The target is a bacterial 5'(3')-deoxyribonucleotidase, an enzyme that removes phosphate from deoxyribonucleotides.

Target sequence: MKRIAIDMDEVMADFNKKHLALFNRDFGEQLTTDDLHGKKLRELRPELVKEIRSYLLDPTYFRDLEVMEHCQEVVEELAQSYEIFVATAAMDFPTSFNAKYEWLKEHFPFIDDQNIVFCGNKSIIHADYLIDDNVRQLERFSGEGILFTSPHNVNVTGYPRVHNWLDVRDYFL

The starting design is a 63-residue minibinder: MIDLNKFFPKLFKKMREELGVDPDDIAITAPDVEDEESPWAVHYLKDGKIERIYVTAKEIFNS

The predicted pose of the binder on its target:
Amino acid sequence: MKRIAIDMDEVMADFNKKHLALFNRDFGEQLTTDDLHGKKLRELRPELVKEIRSYLLDPTYFRDLEVMEHCQEVVEELAQSYEIFVATAAMDFPTSFNAKYEWLKEHFPFIDDQNIVFCGNKSIIHADYLIDDNVRQLERFSGEGILFTSPHNVNVTGYPRVHNWLDVRDYFL
Amino acid sequence: MIDLNKFFPKLFKKMREELGVDPDDIAITAPDVEDEESPWAVHYLKDGKIERIYVTAKEIFNS
């Protein structure tokens, strides 16, 4: 059975929705994902990088992220034909591990603990496919990298691209 | 449940001090988080090679 590694943030969990909502609330702005224009929020507002980063140090930040539309059903369908791994980069935010683990168990209870990988460099993961929004992870991955569309990567070329979980379903099923 | 927010920083400190490995070069599978004696497989990159050690939460919290 082939193995698919799936990134959590901006692939399974809608990181930007909460990030922008908190920023807009605190700084009186009305930024949308369209305003990011190939950038991350800290790149759009470099003078506020410390404040923007501080949200991610809250131990509860990752606990209530919204699940990407159709993600649960498509991942469950894929699990019938593929071995599914979640690969999440939590190394920069040491207060995020409990929240990310609990979030995955709540929304994806069919994914075993042994298939949840906390990692920085995803090239360590022995998988046939990697679905990730982070181009650097795809560049270093030895298998087939698939780019999940996110505001910061809209101008990236050179990878098979999916825009949502229905595209993922069509790609594999 | 093992407190992952305490476990991982202690593990990373140990890996850096004893093995010279940065957290960015680590991959670790979530263990049985209810059993502090359950072994964790910790994979890491060092000098272009993937190495593996096993640790338990009990060992890490007592170190």

The site spans a helix bearing Phe97, Asn98 and Tyr101, a strand from Ile116 to Cys119, and nearby residues including Met91, Asp113 and Ile124. The binder lays its first helix against the target's helix and pairs its first strand with the target's strand. Below, residues numbered up to 50 are the binder's, and higher numbers are the target's. All structures and outcomes here are computed predictions, plausible but never checked by measurement.

## Mutant 1

How does the binder fare with isoleucine in place of Asn5 and valine in place of Ile50?

Predicted binding is greatly reduced. Asn5, in the first helix, hydrogen-bonds to the target's backbone at Thr95, Phe97 and Asn98, which isoleucine's hydrocarbon side chain cannot do. The shorter Val50, in the third strand, hardly reaches Ile124. Either loss could contribute.

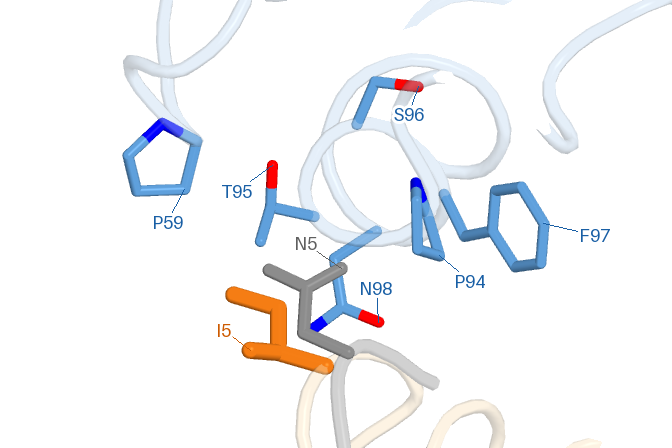
Isoleucine in place of Asn5 near Thr95, Phe97 and Asn98, with the old side chain gray, the new one orange and target residues blue. Each close-up shows one of several predicted models, with close polar atoms joined by dashes; the discussion ignores those that don't recur across predictions.

## Mutant 2

What does phenylalanine in place of Met1 do?

It comes out behind in the prediction. At the binder's tip, methionine lies against Asn98, Tyr101 and Glu102, while phenylalanine keeps only Tyr101. A rigid ring may follow this surface less well than a flexible chain.

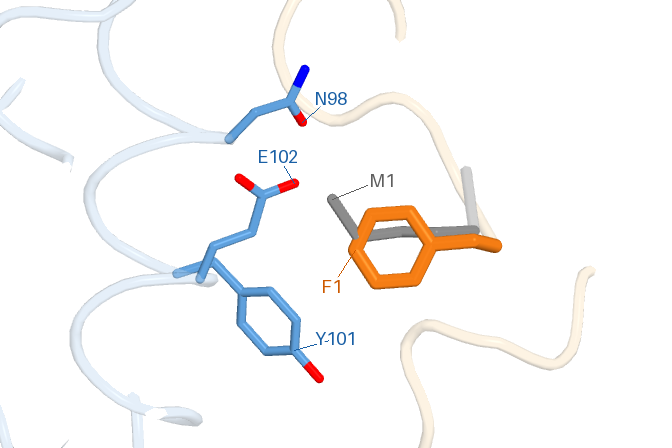
Phenylalanine in place of Met1, with the target's Asn98, Tyr101 and Glu102.

## Mutant 3

What follows from serine in place of Asp3 and isoleucine in place of Leu4?

Predicted affinity is much lower. Ser3, just before the first helix, loses aspartate's hydrogen bond to Asn98. Ile4 still rests on Phe97 and Tyr101 but lacks leucine's backbone hydrogen bond to Asn98, and Asn5 loses its bond to Phe97. Together, the mutations seem to loosen the start of the helix.

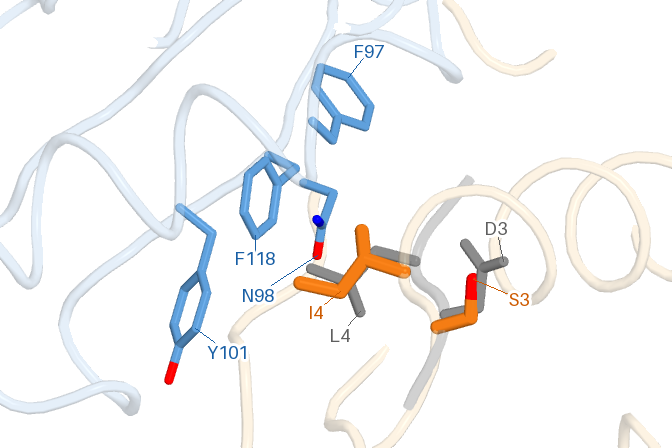
Serine in place of Asp3 and isoleucine in place of Leu4, near Phe97, Asn98 and Tyr101.

## Mutant 4

How does proline in place of Asp24 affect the loop before the first strand?

It is predicted to be damaging. The backbone hydrogen bond with Asn121 survives, and the contacts lost are distant ones, from Met1 to Asn98 and Glu102. Proline may constrain the loop, but the local contacts offer no explanation.

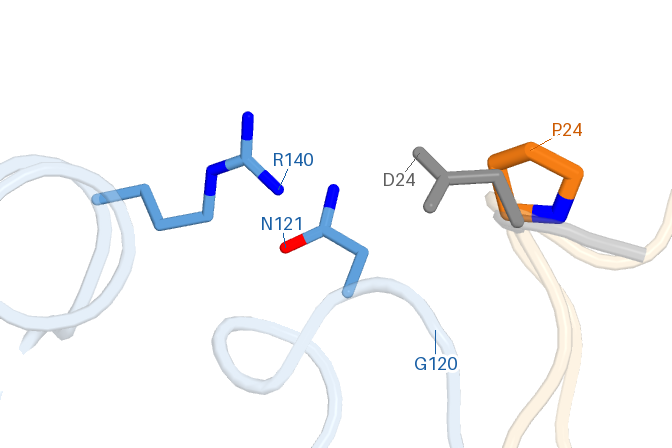
Proline in place of Asp24, with the target's Gly120, Asn121 and Arg140.

## Mutant 5

What happens with histidine in place of Asn5?

This mutant comes out far behind in the prediction. Its placement on the target is too uncertain for contacts to be read. Histidine can form hydrogen bonds, but its ring is probably too bulky for the space where asparagine meets the target's backbone.

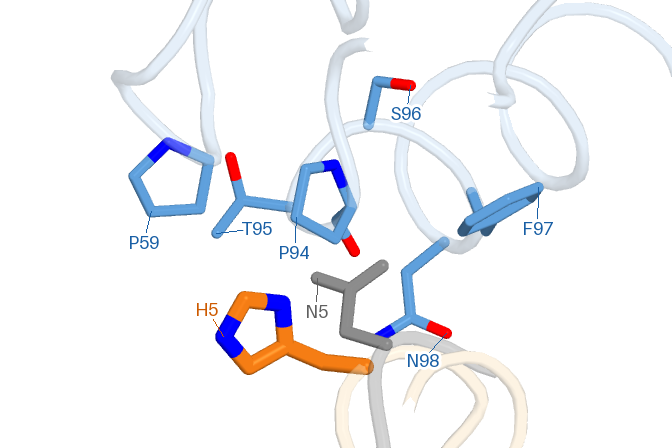
Histidine in place of Asn5, laid onto the earlier design's pose near Thr95, Phe97 and Asn98.

## Mutant 6

And with glutamine in place of Asn5?

Predicted binding is sharply reduced. Glutamine carries the same amide on a chain one carbon longer, yet it makes none of the backbone hydrogen bonds and merely leans on Asn98. Reach appears to matter here as well as polarity.

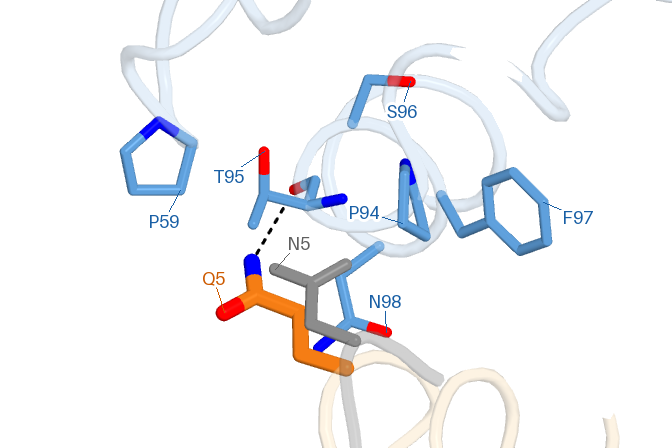
Glutamine in place of Asn5, beside the target's Thr95, Phe97 and Asn98.

## Mutant 7

What comes of valine in place of Ile2 and methionine in place of Ala30?

Predicted affinity is much higher, and this becomes the running best. Met30, just past the first strand, keeps alanine's contacts with Tyr101, Asp113 and Ile116, including the backbone bond to Ile116, and also reaches Phe118. Position 2 goes from grazing Asn98 to no stable contact, and Asp3 loses its bond to Asn98. Methionine filling hydrophobic space is the likelier cause, though neither mutation is tested alone.

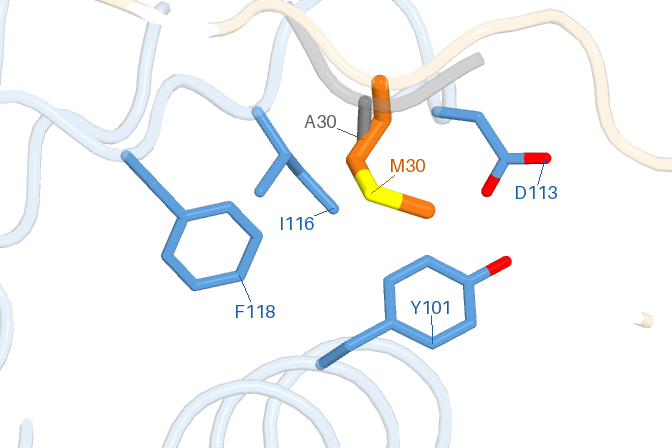
Methionine in place of Ala30, among the target's Tyr101, Asp113, Ile116 and Phe118.

## Mutant 8

With Val2 and Met30 carried forward, what does methionine in place of Ile28 do?

It is predicted to be very damaging. Met28 keeps the backbone pairing with Phe118 and adds side-chain contact with it, but Thr29 leaves Val117, and Pro9 and Phe12 leave Pro94. Branched isoleucine may brace the first strand and binder core better.

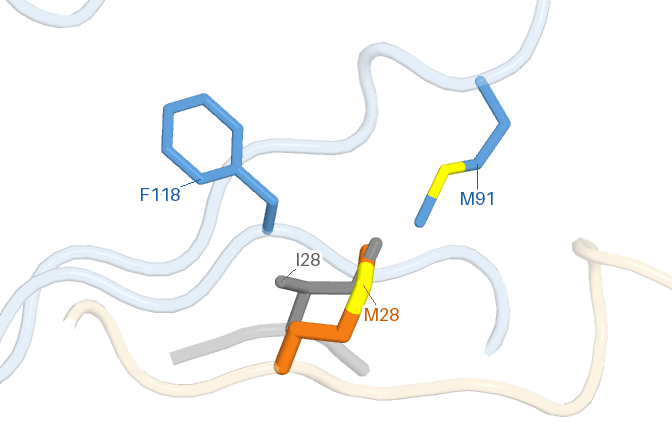
Methionine in place of Ile28, with the target's Met91 and Phe118.

## Mutant 9

How do arginine in place of Leu4 and glycine in place of Ala27 fare?

Predicted binding is strongly reduced. Arg4 hydrogen-bonds to Asn98 but gives up leucine's contact with Tyr101. Ala27 sits against Cys119 and Ile124, which glycine only brushes, and glycine also tends to destabilize strands. Both mutations remove nonpolar contact, so either may be responsible.

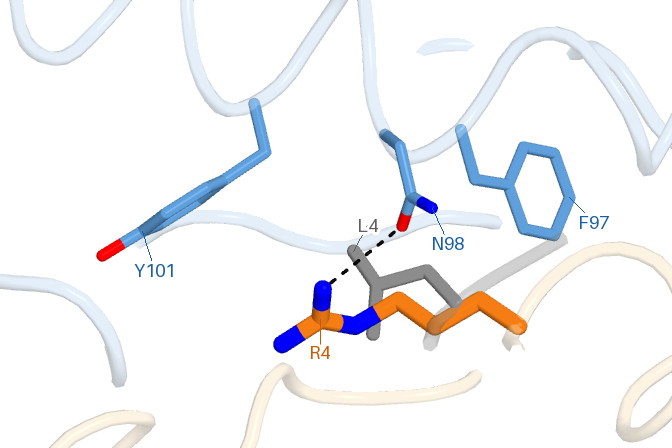
Arginine in place of Leu4, near the target's Phe97, Asn98 and Tyr101.

## Mutant 10

What about glutamine in place of Leu4 and aspartate in place of Ile50?

The pair falls far behind in the prediction. Gln4 bonds to the backbone of Asn98 but loses Tyr101, while Asp50 trades contact with Ile124 for a hydrogen bond to His126. The new polar bonds apparently cannot repay the lost hydrophobic packing.

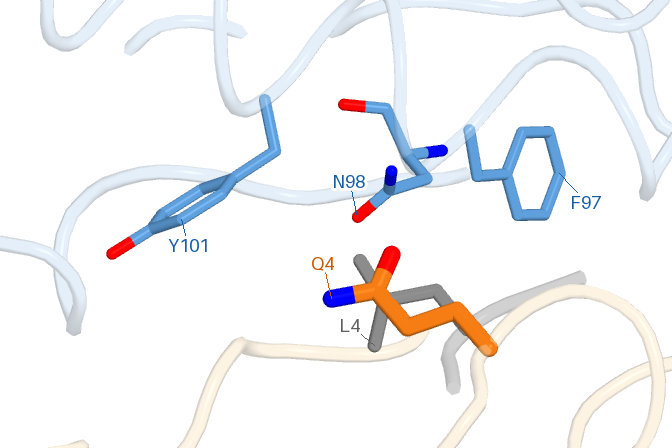
Glutamine in place of Leu4, beside the target's Phe97, Asn98 and Tyr101.

## Mutant 11

What is the effect of glutamate in place of Asp25 and threonine in place of Val33?

Predicted binding is essentially unchanged, so the running best stays. Glu25 forms a hydrogen bond to Asn121, which aspartate only skims. Thr33 keeps valine's packing and backbone bond with Asp113 and adds another hydrogen bond. These loop positions may be exposed enough that such bonds simply replace bonds to water.

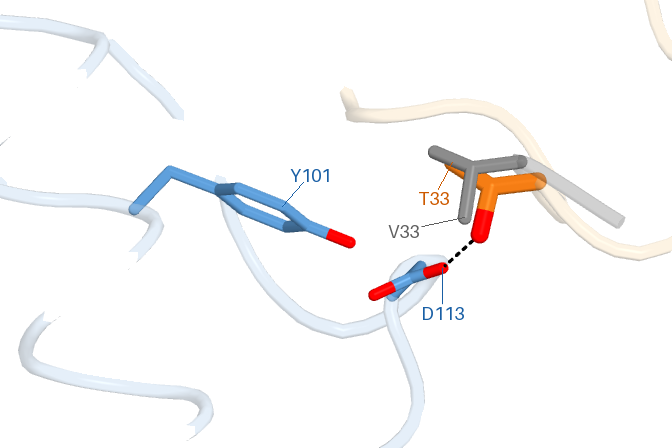
Threonine in place of Val33, with the target's Tyr101 and Asp113.

## Mutant 12

What does leucine in place of Asp24 bring?

Predicted binding is improved, making this the running best. Leucine preserves the backbone bond with Asn121 and adds contact with Met91, while Asp3 and Leu4 regain hydrogen bonds to Asn98. Covering the nonpolar Met91 may help, as may removing aspartate from this loop.

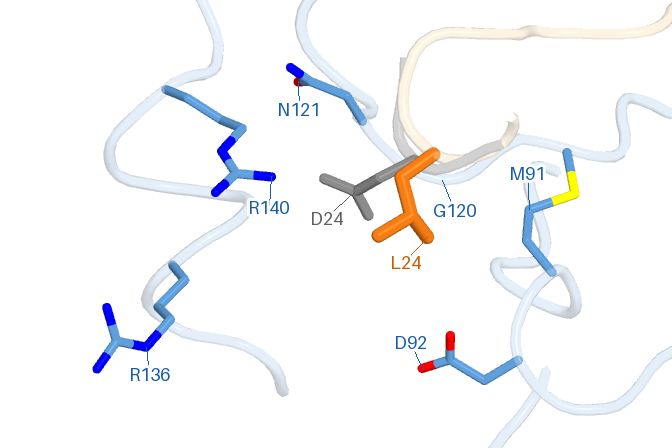
Leucine in place of Asp24, near the target's Met91, Gly120 and Asn121.

## Mutant 13

With Leu24 carried forward, how do threonine in place of Pro9 and aspartate in place of Pro31 fare?

Predicted affinity is lower. Position 9, in the first helix, only grazes Pro94 before and after, and position 31 stays at the fringe of Asp113 and Gln114. However, Met30 loses its backbone bond to Ile116 and Thr29 leaves Val117, suggesting a disturbance at the strand's end.

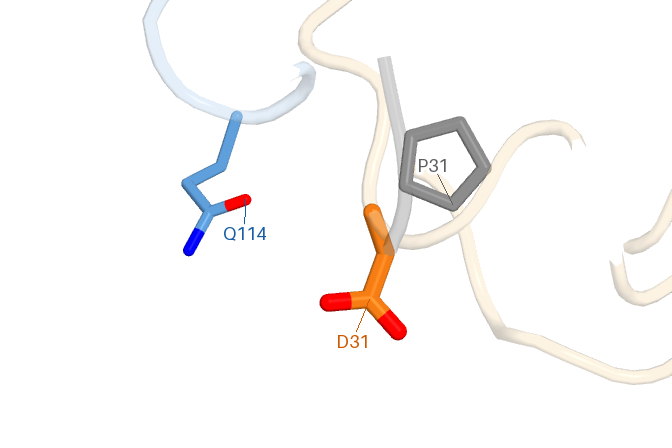
Aspartate in place of Pro31, with the target's Gln114.

## Mutant 14

What results from aspartate in place of Asn5 and valine in place of Leu24?

The pair is predicted to be tolerated, with no clear gain, and is not kept. Aspartate, much like asparagine in size and shape, retains bonds to the backbone of Phe97 and Asn98, though not Thr95. Val24 keeps the Asn121 bond but loses Met91, which Pro23 now touches instead.

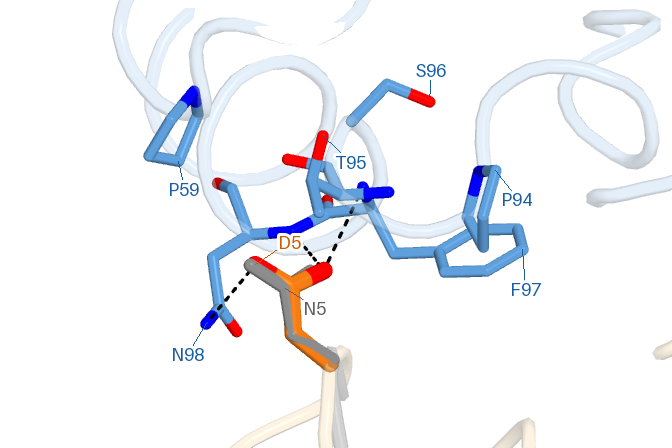
Aspartate in place of Asn5, beside the target's Thr95, Phe97 and Asn98.

## Mutant 15

What does aspartate in place of Pro31 do alone?

It comes out behind in the prediction, so this mutation is harmful even with Pro9 intact. Its own contacts remain marginal, but the Met30 bond to Ile116 and the Thr29 contact with Val117 vanish again. Proline probably holds the loop in shape, and a negative charge near Asp113 may also be unwelcome.

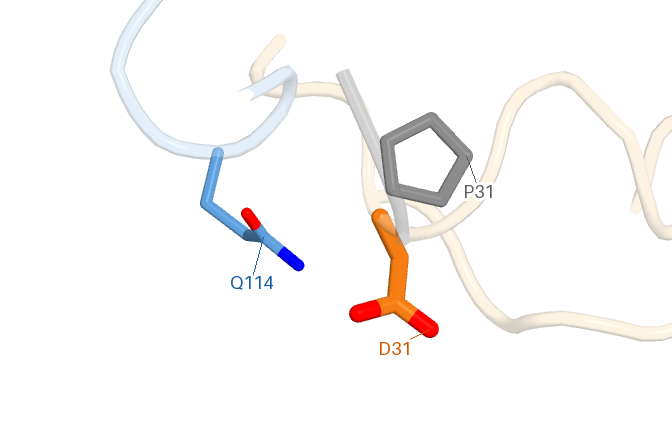
Aspartate alone in place of Pro31, near the target's Gln114.

## Mutant 16

How does glutamate in place of Leu24 compare?

Predicted affinity is about the same, and Leu24 stays. Glutamate keeps the Asn121 bond, touches Gly120 and forms a salt bridge with Arg140, while Pro23 takes over the Met91 contact. Position 24 therefore need not be hydrophobic, perhaps because its neighbor can cover Met91.

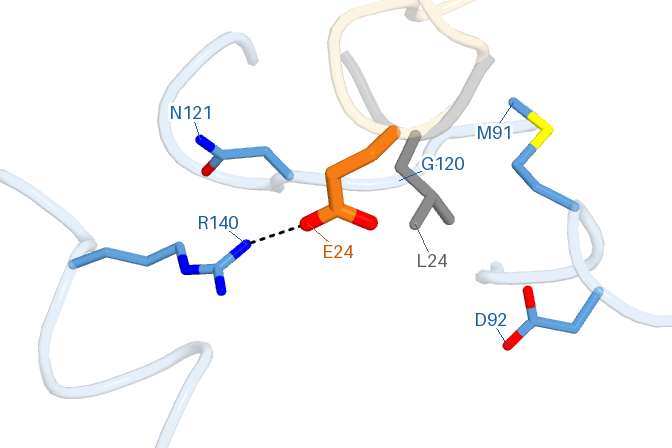
Glutamate in place of Leu24, with the target's Met91, Gly120, Asn121 and Arg140.

## Mutant 17

What happens with isoleucine in place of Val33?

Predicted binding is reduced. Isoleucine rests on Tyr101 and gives up both the packing and the backbone bond with Asp113. Since valine-sized threonine keeps them, the extra bulk probably shifts the loop.

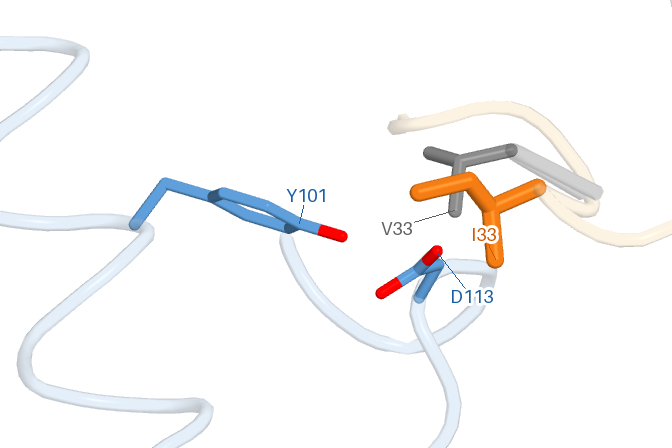
Isoleucine in place of Val33, near the target's Tyr101 and Asp113.

## What the target favors

The best design overall is mutant 12, with valine in place of Ile2, leucine in place of Asp24 and methionine in place of Ala30. It comes out far ahead of the start in the prediction, with a confidently modelled interface.

Its sequence is: MVDLNKFFPKLFKKMREELGVDPLDIAITMPDVEDEESPWAVHYLKDGKIERIYVTAKEIFNS

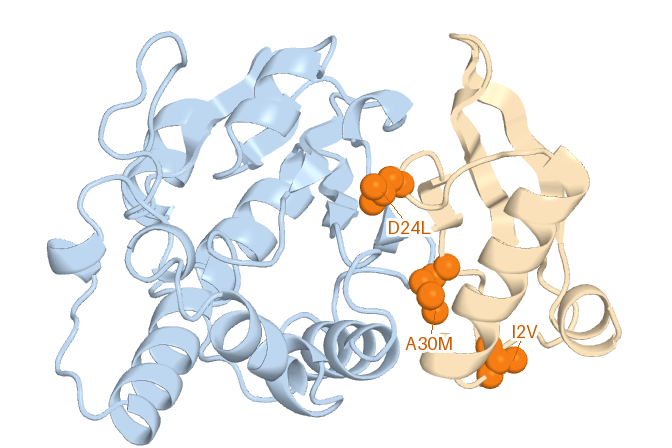
The final complex, with the target pale blue, the binder pale orange and the side chains that differ from the start as orange spheres.

The predictions favor a short polar side chain at binder position 5, asparagine or perhaps aspartate, bonding to the target's backbone around Phe97 and Asn98. Nonpolar residues cover the neighboring surface: Leu4, Phe8 and Phe12 around Phe97, and Met30 between Tyr101 and Phe118. Ala27, Leu45 and Ile50 meet Ile124.

Backbone bonds from positions 24, 26, 28 and 30 pair the binder with the target, apparently supported by Ile28, Pro31 and a valine-sized residue at 33. Position 24 accepts leucine, glutamate or probably valine, all preferable to aspartate or proline.

The predictions argue against larger or nonpolar residues at 5, phenylalanine at 1, methionine at 28, aspartate at 31 and isoleucine at 33. Replacing Leu4, Ala27 or Ile50 also looks risky, though that evidence comes only from paired mutations. Extra hydrogen bonds at the rim bring no clear predicted gain.